# Shaping an antibody against dynein light chain roadblock

Our target is dynein light chain roadblock: MAEVEETLKRIQSQKGVQGIIVVNSEGIPIKSTVDNSTTVQYAGLMHSFIMKARSTVRDIDPQNDLTFLRIRSKKNEIMIAPDKDYFLIVIQNPTE

We start from this antibody Fv, its heavy (HC) and light (LC) chains each numbered sequentially: VH: QVQLVQSGAEVKKPGASVKVSCKASGYTFSDHHMNWVRQAPGQGLEWMGWIYPGFGFTDYAQKVQGRVTMTADTSTSTAYMDLRSLRSDDTAVYYCARSDLNTGLQTMDVWGQGTTVTVSS VL: DIVMTQTPLSLSVTPGQPASISCKSSQSLTHINGYTFLYWYLQKPGQPPQLLIYEASKRFSGVPDRFSGSGSGTDFTLKISRVEAEDVGIYYCMQNFGKSYTFGQGTKVEIK

In silico complex, binder last:
């Protein structure tokens, strides 16, 4: 929890942040800056993505580990970062 | 001991604006949604919106969209609700209520004492 | 918006007798890992609302065990096993799953 709070403070200085969701290792939301319907939707979908991405990086190189996943779409960008026992999901403006 | 203390009663004319304050203590103000809920005389509860003070994110109920602005000052731990173009049916008691993440997901567990806003010509 | 419908809108109860209030939502409130975004509030005369029940069935700290909540999906019930004078007021169900939070119409509970 203290690590999550420190990470949130760093993100507060970044421009274009639309929302932040923190999920535990099971994909259950534990902190969110957005509404519950958006939180539930993102938590379920993004947890599935990050778990697969993490295993993919390790399968290619067992001495490597995923540090973050970025999904850029027409309307937004979603950053997902593992942080020990938690995953951080950041929704932000699309950037070039 | 989480506390929310609101500003005093207001009497306004139609077309004016009102700004209600809600001063928070006993928790990390910037990390929790602050909700605003109003209650017209003899009526039920109506949610107006929330602000997340740390980033200034807001979401407003459709009925008041365009007339309301919710703001927060993290340096004073104070939330504000500014309602413009007042009508007589905006006469109500206005409550702030914080959301708690330790009691479910975004549970409104602590409420302010309420601020009476009367709109009359 | 998710519509919340309470029945009855008014109850007169003999002291010591049970009371039961129904709340129905226009959409399911039971989601992720069984979490139910349904809450019960009591508003005593002249006071702000106070939280009684969260997650449909969990009593908030300090709430007497004569209050119990049940239900899932779209159908929910608040029960008071023995109504006391201090329980007089208006009871509201509320949901916070949707983008807009919504309350039921309220149920006024009075002592006969």
């Amino acid at each position: 929890m203290a690590e999550v709070e420190e990470t949130l403070k760093r993100i507060q200085s970044q421009k274009g942040v639309q929302g932040i969701i923190v999920v535990n290792s099971e994909g259950i939301p534990i902190k969110s800056t957005v509404d519950n319907s958006t939180t539930v939707q993102y938590a379920g979908l993004m947890h599935s993505f990050i778990m697969k991405a993490r295993s993919t990086v390790r399968d290619i190189d067992p001495q490597n580990d995923l540090t973050f996943l970025r999904i850029r779409s027409k309307k937004n960008e979603i950053m997902i970062a593992p942080d020990k026992d938690y995953f951080l999901i950041v929704i932000q403006n699309p950037t070039e | 001991q989480v506390q929310l203390v609101q500003s005093g009663a207001e009497v306004k004319k139609p077309g004016a604006s009102v700004k209600v304050s809600c001063k928070a203590s006993g928790y990390t103000f910037s990390d929790h949604h602050m909700n605003w809920v109003r209650q017209a005389p003899g009526q039920g509860l109506e949610w107006m919106g929330w602000i997340y003070p740390g980033f200034g994110f807001t979401d407003y109920a459709q009925k008041v969209q365009g007339r309301v602005t919710m703001t927060a000052d993290t340096s004073t731990s104070t939330a504000y609700m500014d309602l413009r173009s007042l009508r007589s049916d905006d006469t109500a008691v206005y409550y702030c209520a914080r959301s708690d993440l330790n009691t479910g997901l975004q549970t409104m567990d602590v409420w302010g004492q309420g601020t009476t806003v009367t709109v009359s010509s | 918006d998710i519509v919340m419908t309470q029945t009855p809108l008014s109850l007169s109860v003999t002291p010591g007798q049970p009371a039961s209030i129904s709340c129905k939502s226009s959409q399911s409130l039971t989601h992720i890992n069984g979490y139910t975004f349904l809450y019960w509030y009591l508003q005593k005369p002249g006071q702000p609302p106070q939280l009684l029940i969260y997650e449909a069935s969990k009593r908030f700290s300090g709430v007497p065990d004569r209050f119990s909540g049940s239900g899932s999906g779209t159908d929910f019930t608040l029960k008071i096993s023995r109504v006391e004078a201090e329980d007089v007021g208006i009871y509201y169900c509320m949901q916070n799953f949707g983008k807009s939070y919504t309350f039921g119409q309220g149920t006024k509970v009075e002592i006969k």

Every structure and effect here comes from computational prediction, and none has been confirmed by experiment.

## The heavy-chain aromatics and their neighbours

Let's begin with HC p.Phe55Leu/p.Ser99Ala. Phe55, in CDR-H2, rests against target Ile11, Gln12 and Ile20, while Ser99, in CDR-H3, has no consistent partner. Predicted binding is essentially unchanged, so the starting antibody remains our baseline. HC Leu55 keeps only target Gln12, and HC Ala99 stays unengaged. The ring seems dispensable in this setting.

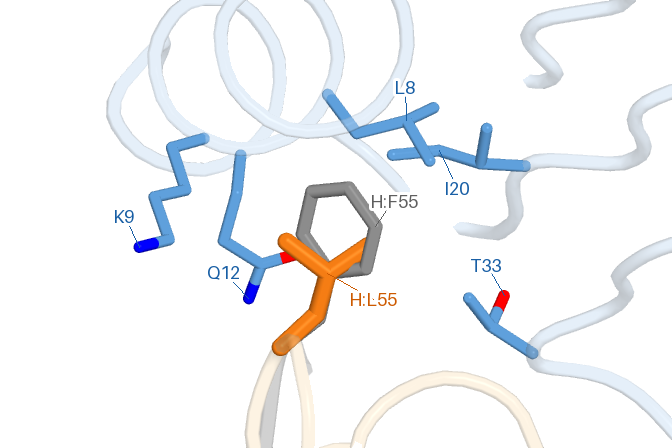
HC p.Phe55Leu near target Gln12 and Ile20, with the old binder overlaid on the new pose, the old side chain gray, the new one orange and target residues blue. Only one of the repeated predictions is pictured each time, with dashes for its possible hydrogen bonds; the text goes by what most predictions agree on, which may be fewer bonds.

Now take HC p.Phe55Asn, which puts a small polar amide in place of that same ring. Again the modelled interaction holds level, and we keep the baseline. HC Asn55 only grazes target Gln12, so other contacts presumably hold the complex together.

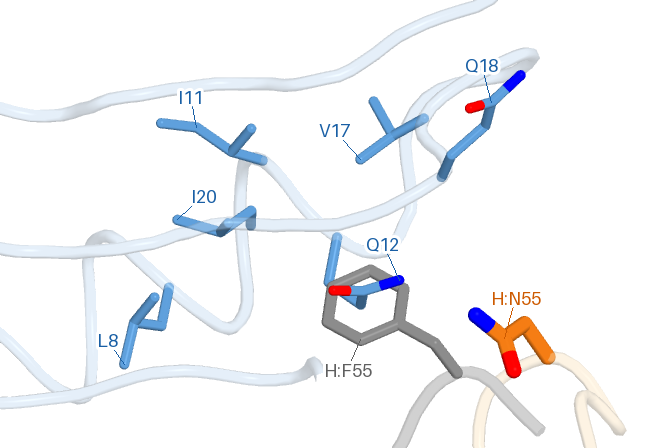
HC p.Phe55Asn beside target Ile11, Gln12 and Ile20.

Our next design combines HC p.Trp50Met/LC p.Asn96Gln. The CDR-H2 tryptophan covers target Val34 and Asp35, and the CDR-L3 asparagine hydrogen-bonds through its backbone to target Asn36. The pair is predicted to weaken binding, and we drop it. HC Met50 retains only target Asp35, and LC Gln96 hardly reaches target Asn36. Either loss could be responsible.

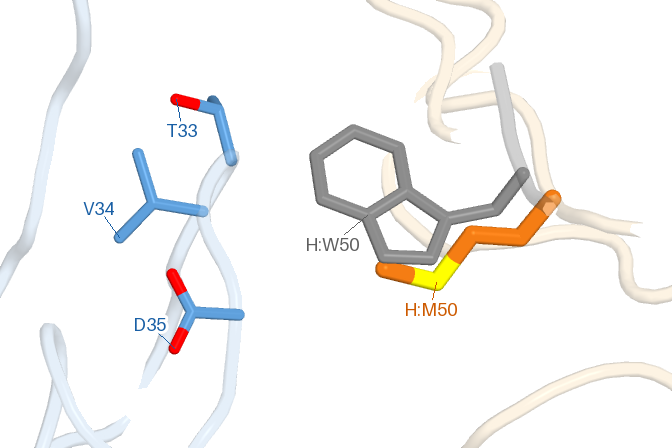
HC p.Trp50Met against target Thr33, Val34 and Asp35.

Consider HC p.Tyr52Gly/p.Leu105Trp. Tyr52, in CDR-H2, lies on target Thr33. Leu105, in CDR-H3, meets target Pro29 and bonds through its backbone to target Asn36. The modelled interaction gets far weaker, so neither swap stays. No reliable pose emerges. Removing one ring may leave a gap, and adding another may crowd CDR-H3, but we can't separate the two.

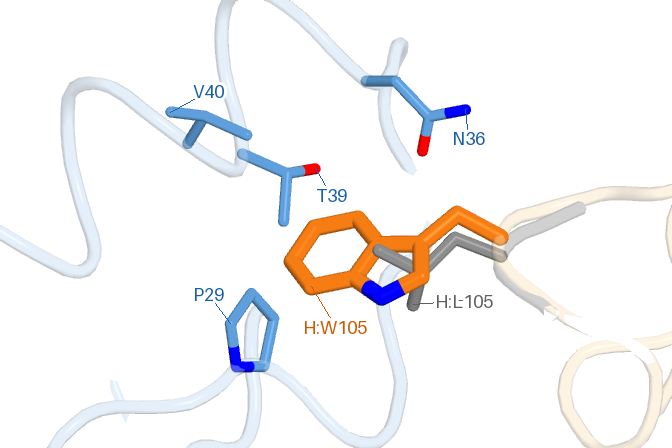
HC p.Leu105Trp overlaid on the baseline pose, near target Pro29, Asn36, Thr39 and Val40.

What about HC p.His33Leu/LC p.Phe97His? The CDR-H1 histidine sits against target Thr33, while the CDR-L3 phenylalanine touches target Ser37 and shares a backbone hydrogen bond with it. This design is expected to be a much weaker binder, and we set it aside. Its placement is too uncertain for us to read contacts or blame either swap.

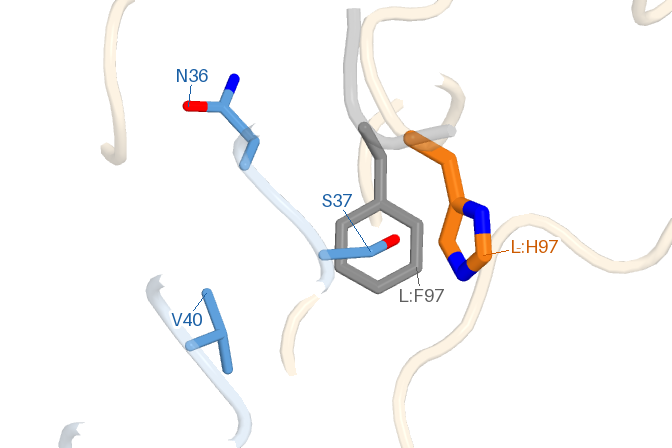
LC p.Phe97His with target Asn36, Ser37 and Val40.

## Around target Asn36 and Gln12

We return to CDR-L3 with LC p.Asn96Asp, where the old residue uses its backbone to bond to target Asn36. The swap is predicted to strengthen binding and becomes our baseline. LC Asp96 now nestles against target Asn36 and bonds through its side chain, while HC His33 gains a bond to the backbone of target Val34. A carboxylate is a good acceptor for an amide's hydrogens, which probably explains the gain.

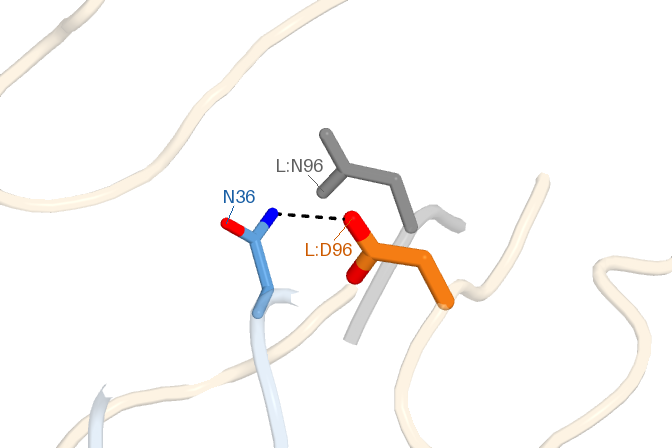
LC p.Asn96Asp beside target Asn36.

On this baseline comes HC p.Phe55Asn, with the ring now lying on target Gln12, Ile20 and Thr33. The modelled interaction becomes far weaker, and the phenylalanine stays. There is no dependable pose to inspect. Notice that this very swap was neutral earlier: perhaps the adjusted interface leans more on the ring.

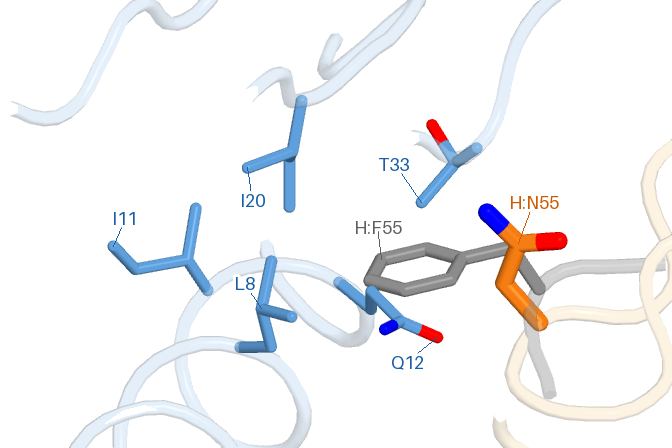
HC p.Phe55Asn among target Gln12, Ile20 and Thr33.

## CDR-H3 and the surrounding loops

HC p.Thr103Asp adds a negative charge at a CDR-H3 position with no lasting target contact. We get what is expected to be a stronger binder, and carry the swap forward. HC Asp103 merely brushes target Ile28, but HC Leu101 gains contact with target Lys31, and HC Gln106 with target Asn36 and Thr39. The benefit may be indirect, through the way the loop settles.

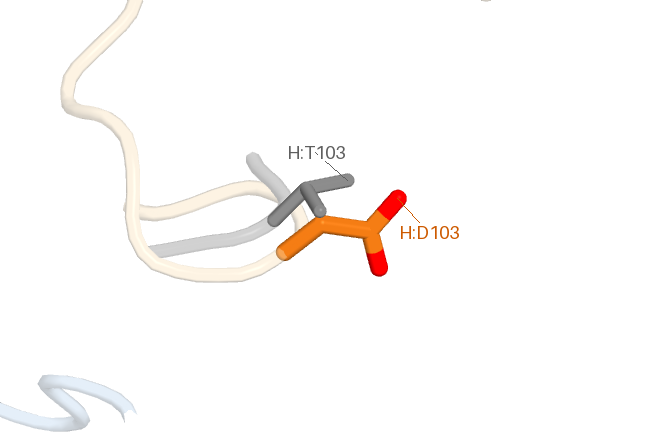
HC p.Thr103Asp, with no target residue near enough to draw.

Next is HC p.Gly54Lys/p.Leu105Gly. The backbone of Gly54, in CDR-H2, bonds to target Gln12, while Leu105 skims target Asn36 and Val40. Together the swaps are predicted to weaken binding greatly, so we keep neither. The antibody docks differently, with HC Lys54 just reaching target Met1. Glycine allows unusual backbone shapes, so removing one and adding another could reshape both loops.

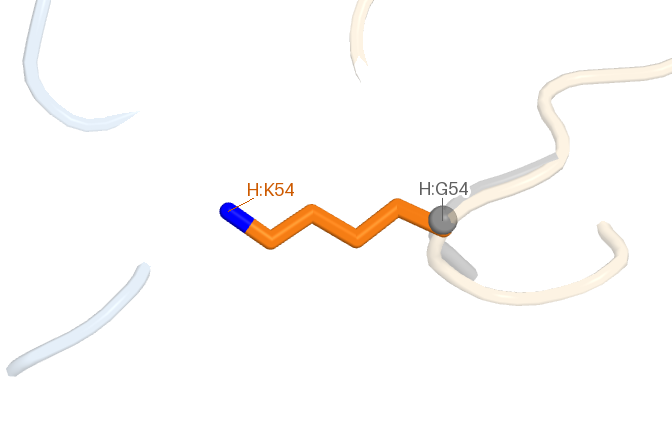
HC p.Gly54Lys, with the old binder overlaid on the new pose and no target residue within drawing range.

Now try HC p.Leu101Met/LC p.Phe97Leu. The CDR-H3 leucine leans on target Ile30 and Lys31, and the phenylalanine engages target Ser37. The modelled interaction gets stronger, and both swaps join the baseline. HC Met101 spans target Pro29, Ile30 and Lys31, while LC Leu97 scarcely meets target Ser37. Methionine's flexible reach plausibly suits this stretch, although neither swap is tested alone.

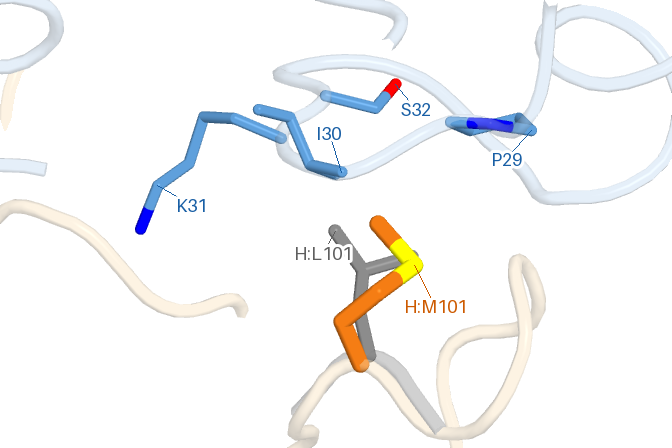
HC p.Leu101Met along target Pro29, Ile30, Lys31 and Ser32.

## From target Lys31 to Asn36

Here is HC p.Trp50Met by itself, replacing the ring over target Val34 and Asp35. Predicted binding hardly moves, and the baseline stands. HC Met50 again keeps only target Asp35. This points toward LC Gln96 as the trouble in the earlier pair, though the background has changed since then.

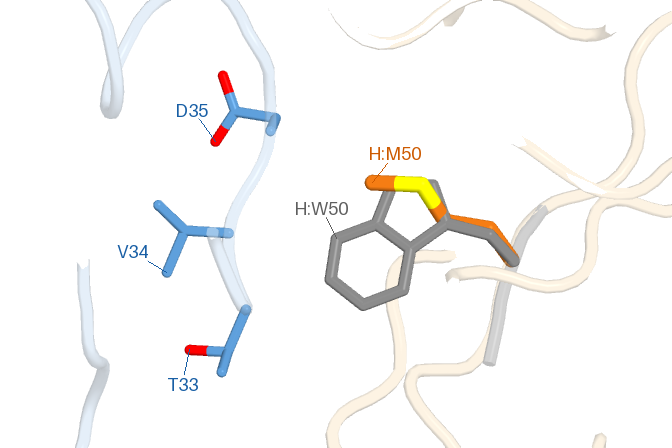
HC p.Trp50Met next to target Thr33, Val34 and Asp35.

HC p.Asp31Gln removes a charge from CDR-H1. The aspartate sits near the similarly charged target Glu5, and its backbone bonds to target Lys31. The result is expected to be a far weaker binder, so we retain the aspartate. The variant can't be placed reliably. Attraction to target Lys31, a salt bridge in the starting antibody, may outweigh the nearby repulsion.

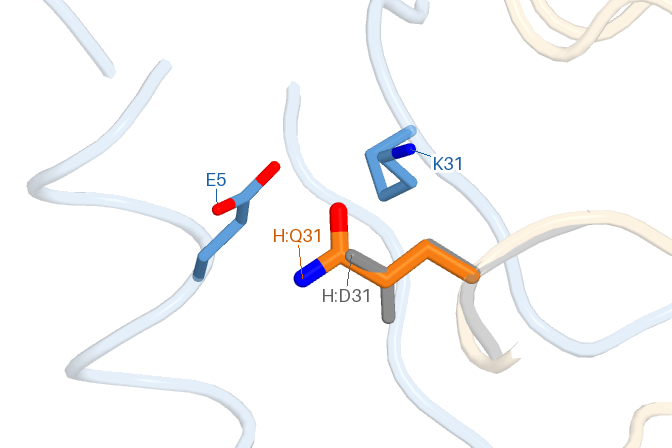
HC p.Asp31Gln overlaid on the baseline pose, with target Glu5 and Lys31.

With HC p.Gln106Leu, we replace a CDR-H3 amide that hydrogen-bonds to target Asn36 and the backbone of target Val34. The modelled interaction is about as strong as before, leaving the baseline in place. HC Leu106 loses the side-chain bonds but keeps its backbone bond and close contact with target Asn36, which may be enough.

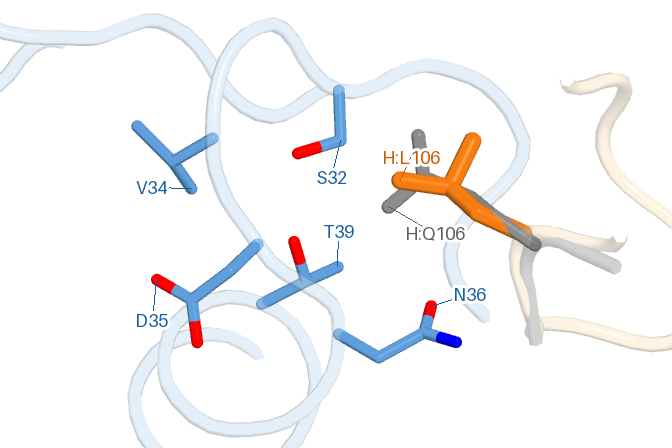
HC p.Gln106Leu near target Val34, Asp35 and Asn36.

LC p.Asp96Tyr puts a large ring where the carboxylate bonds to target Asn36. This is predicted to weaken binding, and the aspartate stays. LC Tyr96 touches target Asp35 and Asn36 but bonds only through its backbone, and HC Trp50 loses both its contacts. A short acceptor seems to fit here better than bulk.

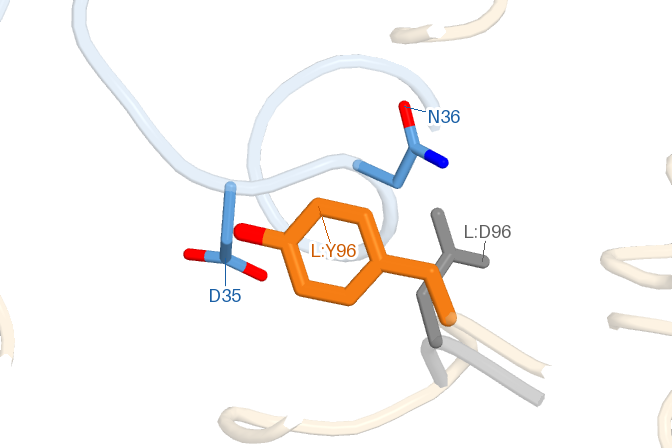
LC p.Asp96Tyr beside target Asp35 and Asn36.

## The aromatic flanks

Look now at HC p.Phe57Ser/LC p.Phe37Val. The first ring, in CDR-H2, covers target Val17, Gln18 and Thr33. The second, in CDR-L1, covers target Asn36, Ser37 and Val40. The modelled interaction gets weaker, and we keep both rings. HC Ser57 only grazes target Thr33, and LC Val37 has no stable partner. Lost surface coverage is the likely cause, on one flank or both.

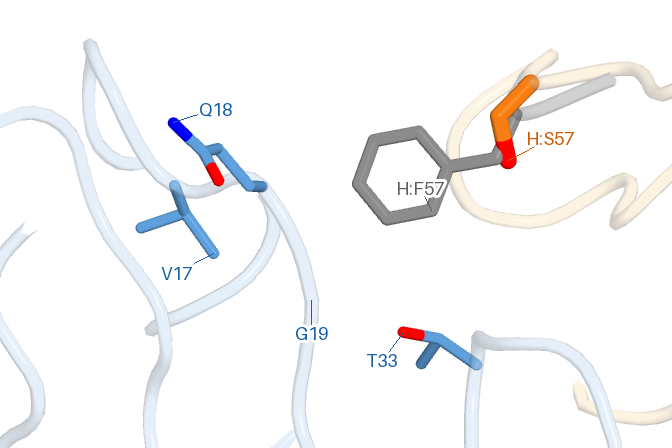
HC p.Phe57Ser with target Val17, Gln18, Gly19 and Thr33.

LC p.Tyr35Trp enlarges a CDR-L1 ring that rests on target Val40. The design is expected to bind about equally well, so the baseline holds. LC Trp35 also reaches target Ile28 and Pro29, and the contacts don't tell us why this brings no gain.

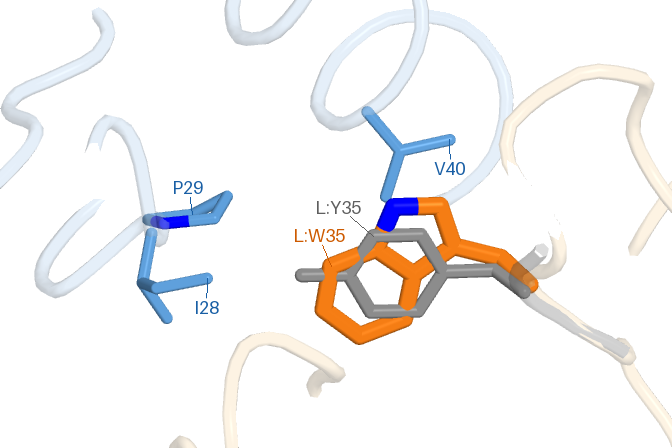
LC p.Tyr35Trp near target Ile28, Pro29 and Val40.

## The whole interface

Our best design carries HC p.Leu101Met/p.Thr103Asp and LC p.Asn96Asp/p.Phe97Leu. Its interface is confidently modelled, and it is predicted to bind far more strongly than the starting antibody.

Here is its sequence: VH: QVQLVQSGAEVKKPGASVKVSCKASGYTFSDHHMNWVRQAPGQGLEWMGWIYPGFGFTDYAQKVQGRVTMTADTSTSTAYMDLRSLRSDDTAVYYCARSDMNDGLQTMDVWGQGTTVTVSS VL: DIVMTQTPLSLSVTPGQPASISCKSSQSLTHINGYTFLYWYLQKPGQPPQLLIYEASKRFSGVPDRFSGSGSGTDFTLKISRVEAEDVGIYYCMQDLGKSYTFGQGTKVEIK

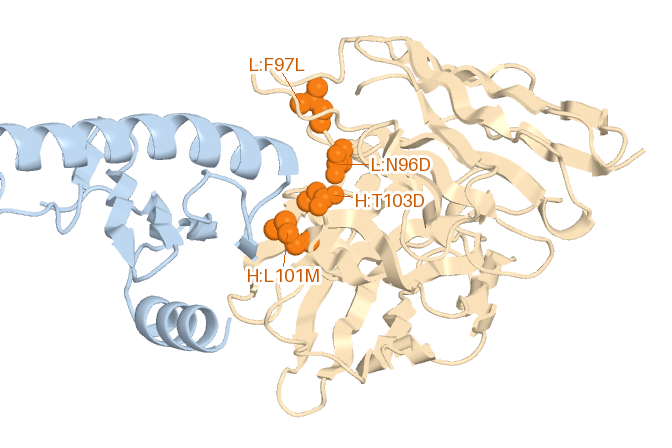
The whole final complex, with the target pale blue, the binder pale orange and the side chains changed from the start as orange spheres.

So what does this target want? The predictions favor surrounding target Asn36, with a short acceptor, aspartate, at LC 96, supported by LC Phe37, LC Tyr39, HC Leu105 and either glutamine or leucine at HC 106. They favor aspartate at HC 31, near target Lys31, and at HC 103, where it hardly contacts the target. They also favor methionine at HC 101, along target Pro29 to Lys31, at least when paired with LC Leu97.

Around that centre, the predictions favor keeping phenylalanine at HC 55, whose importance depends on the background. They also support keeping HC His33, Tyr52, Gly54 and Phe57, although that evidence, like that for HC Leu105 and LC Phe37, comes from paired swaps. HC 50 tolerates methionine, and LC 35 tolerates tryptophan. What they argue against is bulk at LC 96, removing the charge at HC 31, and trading both flanking rings for small side chains.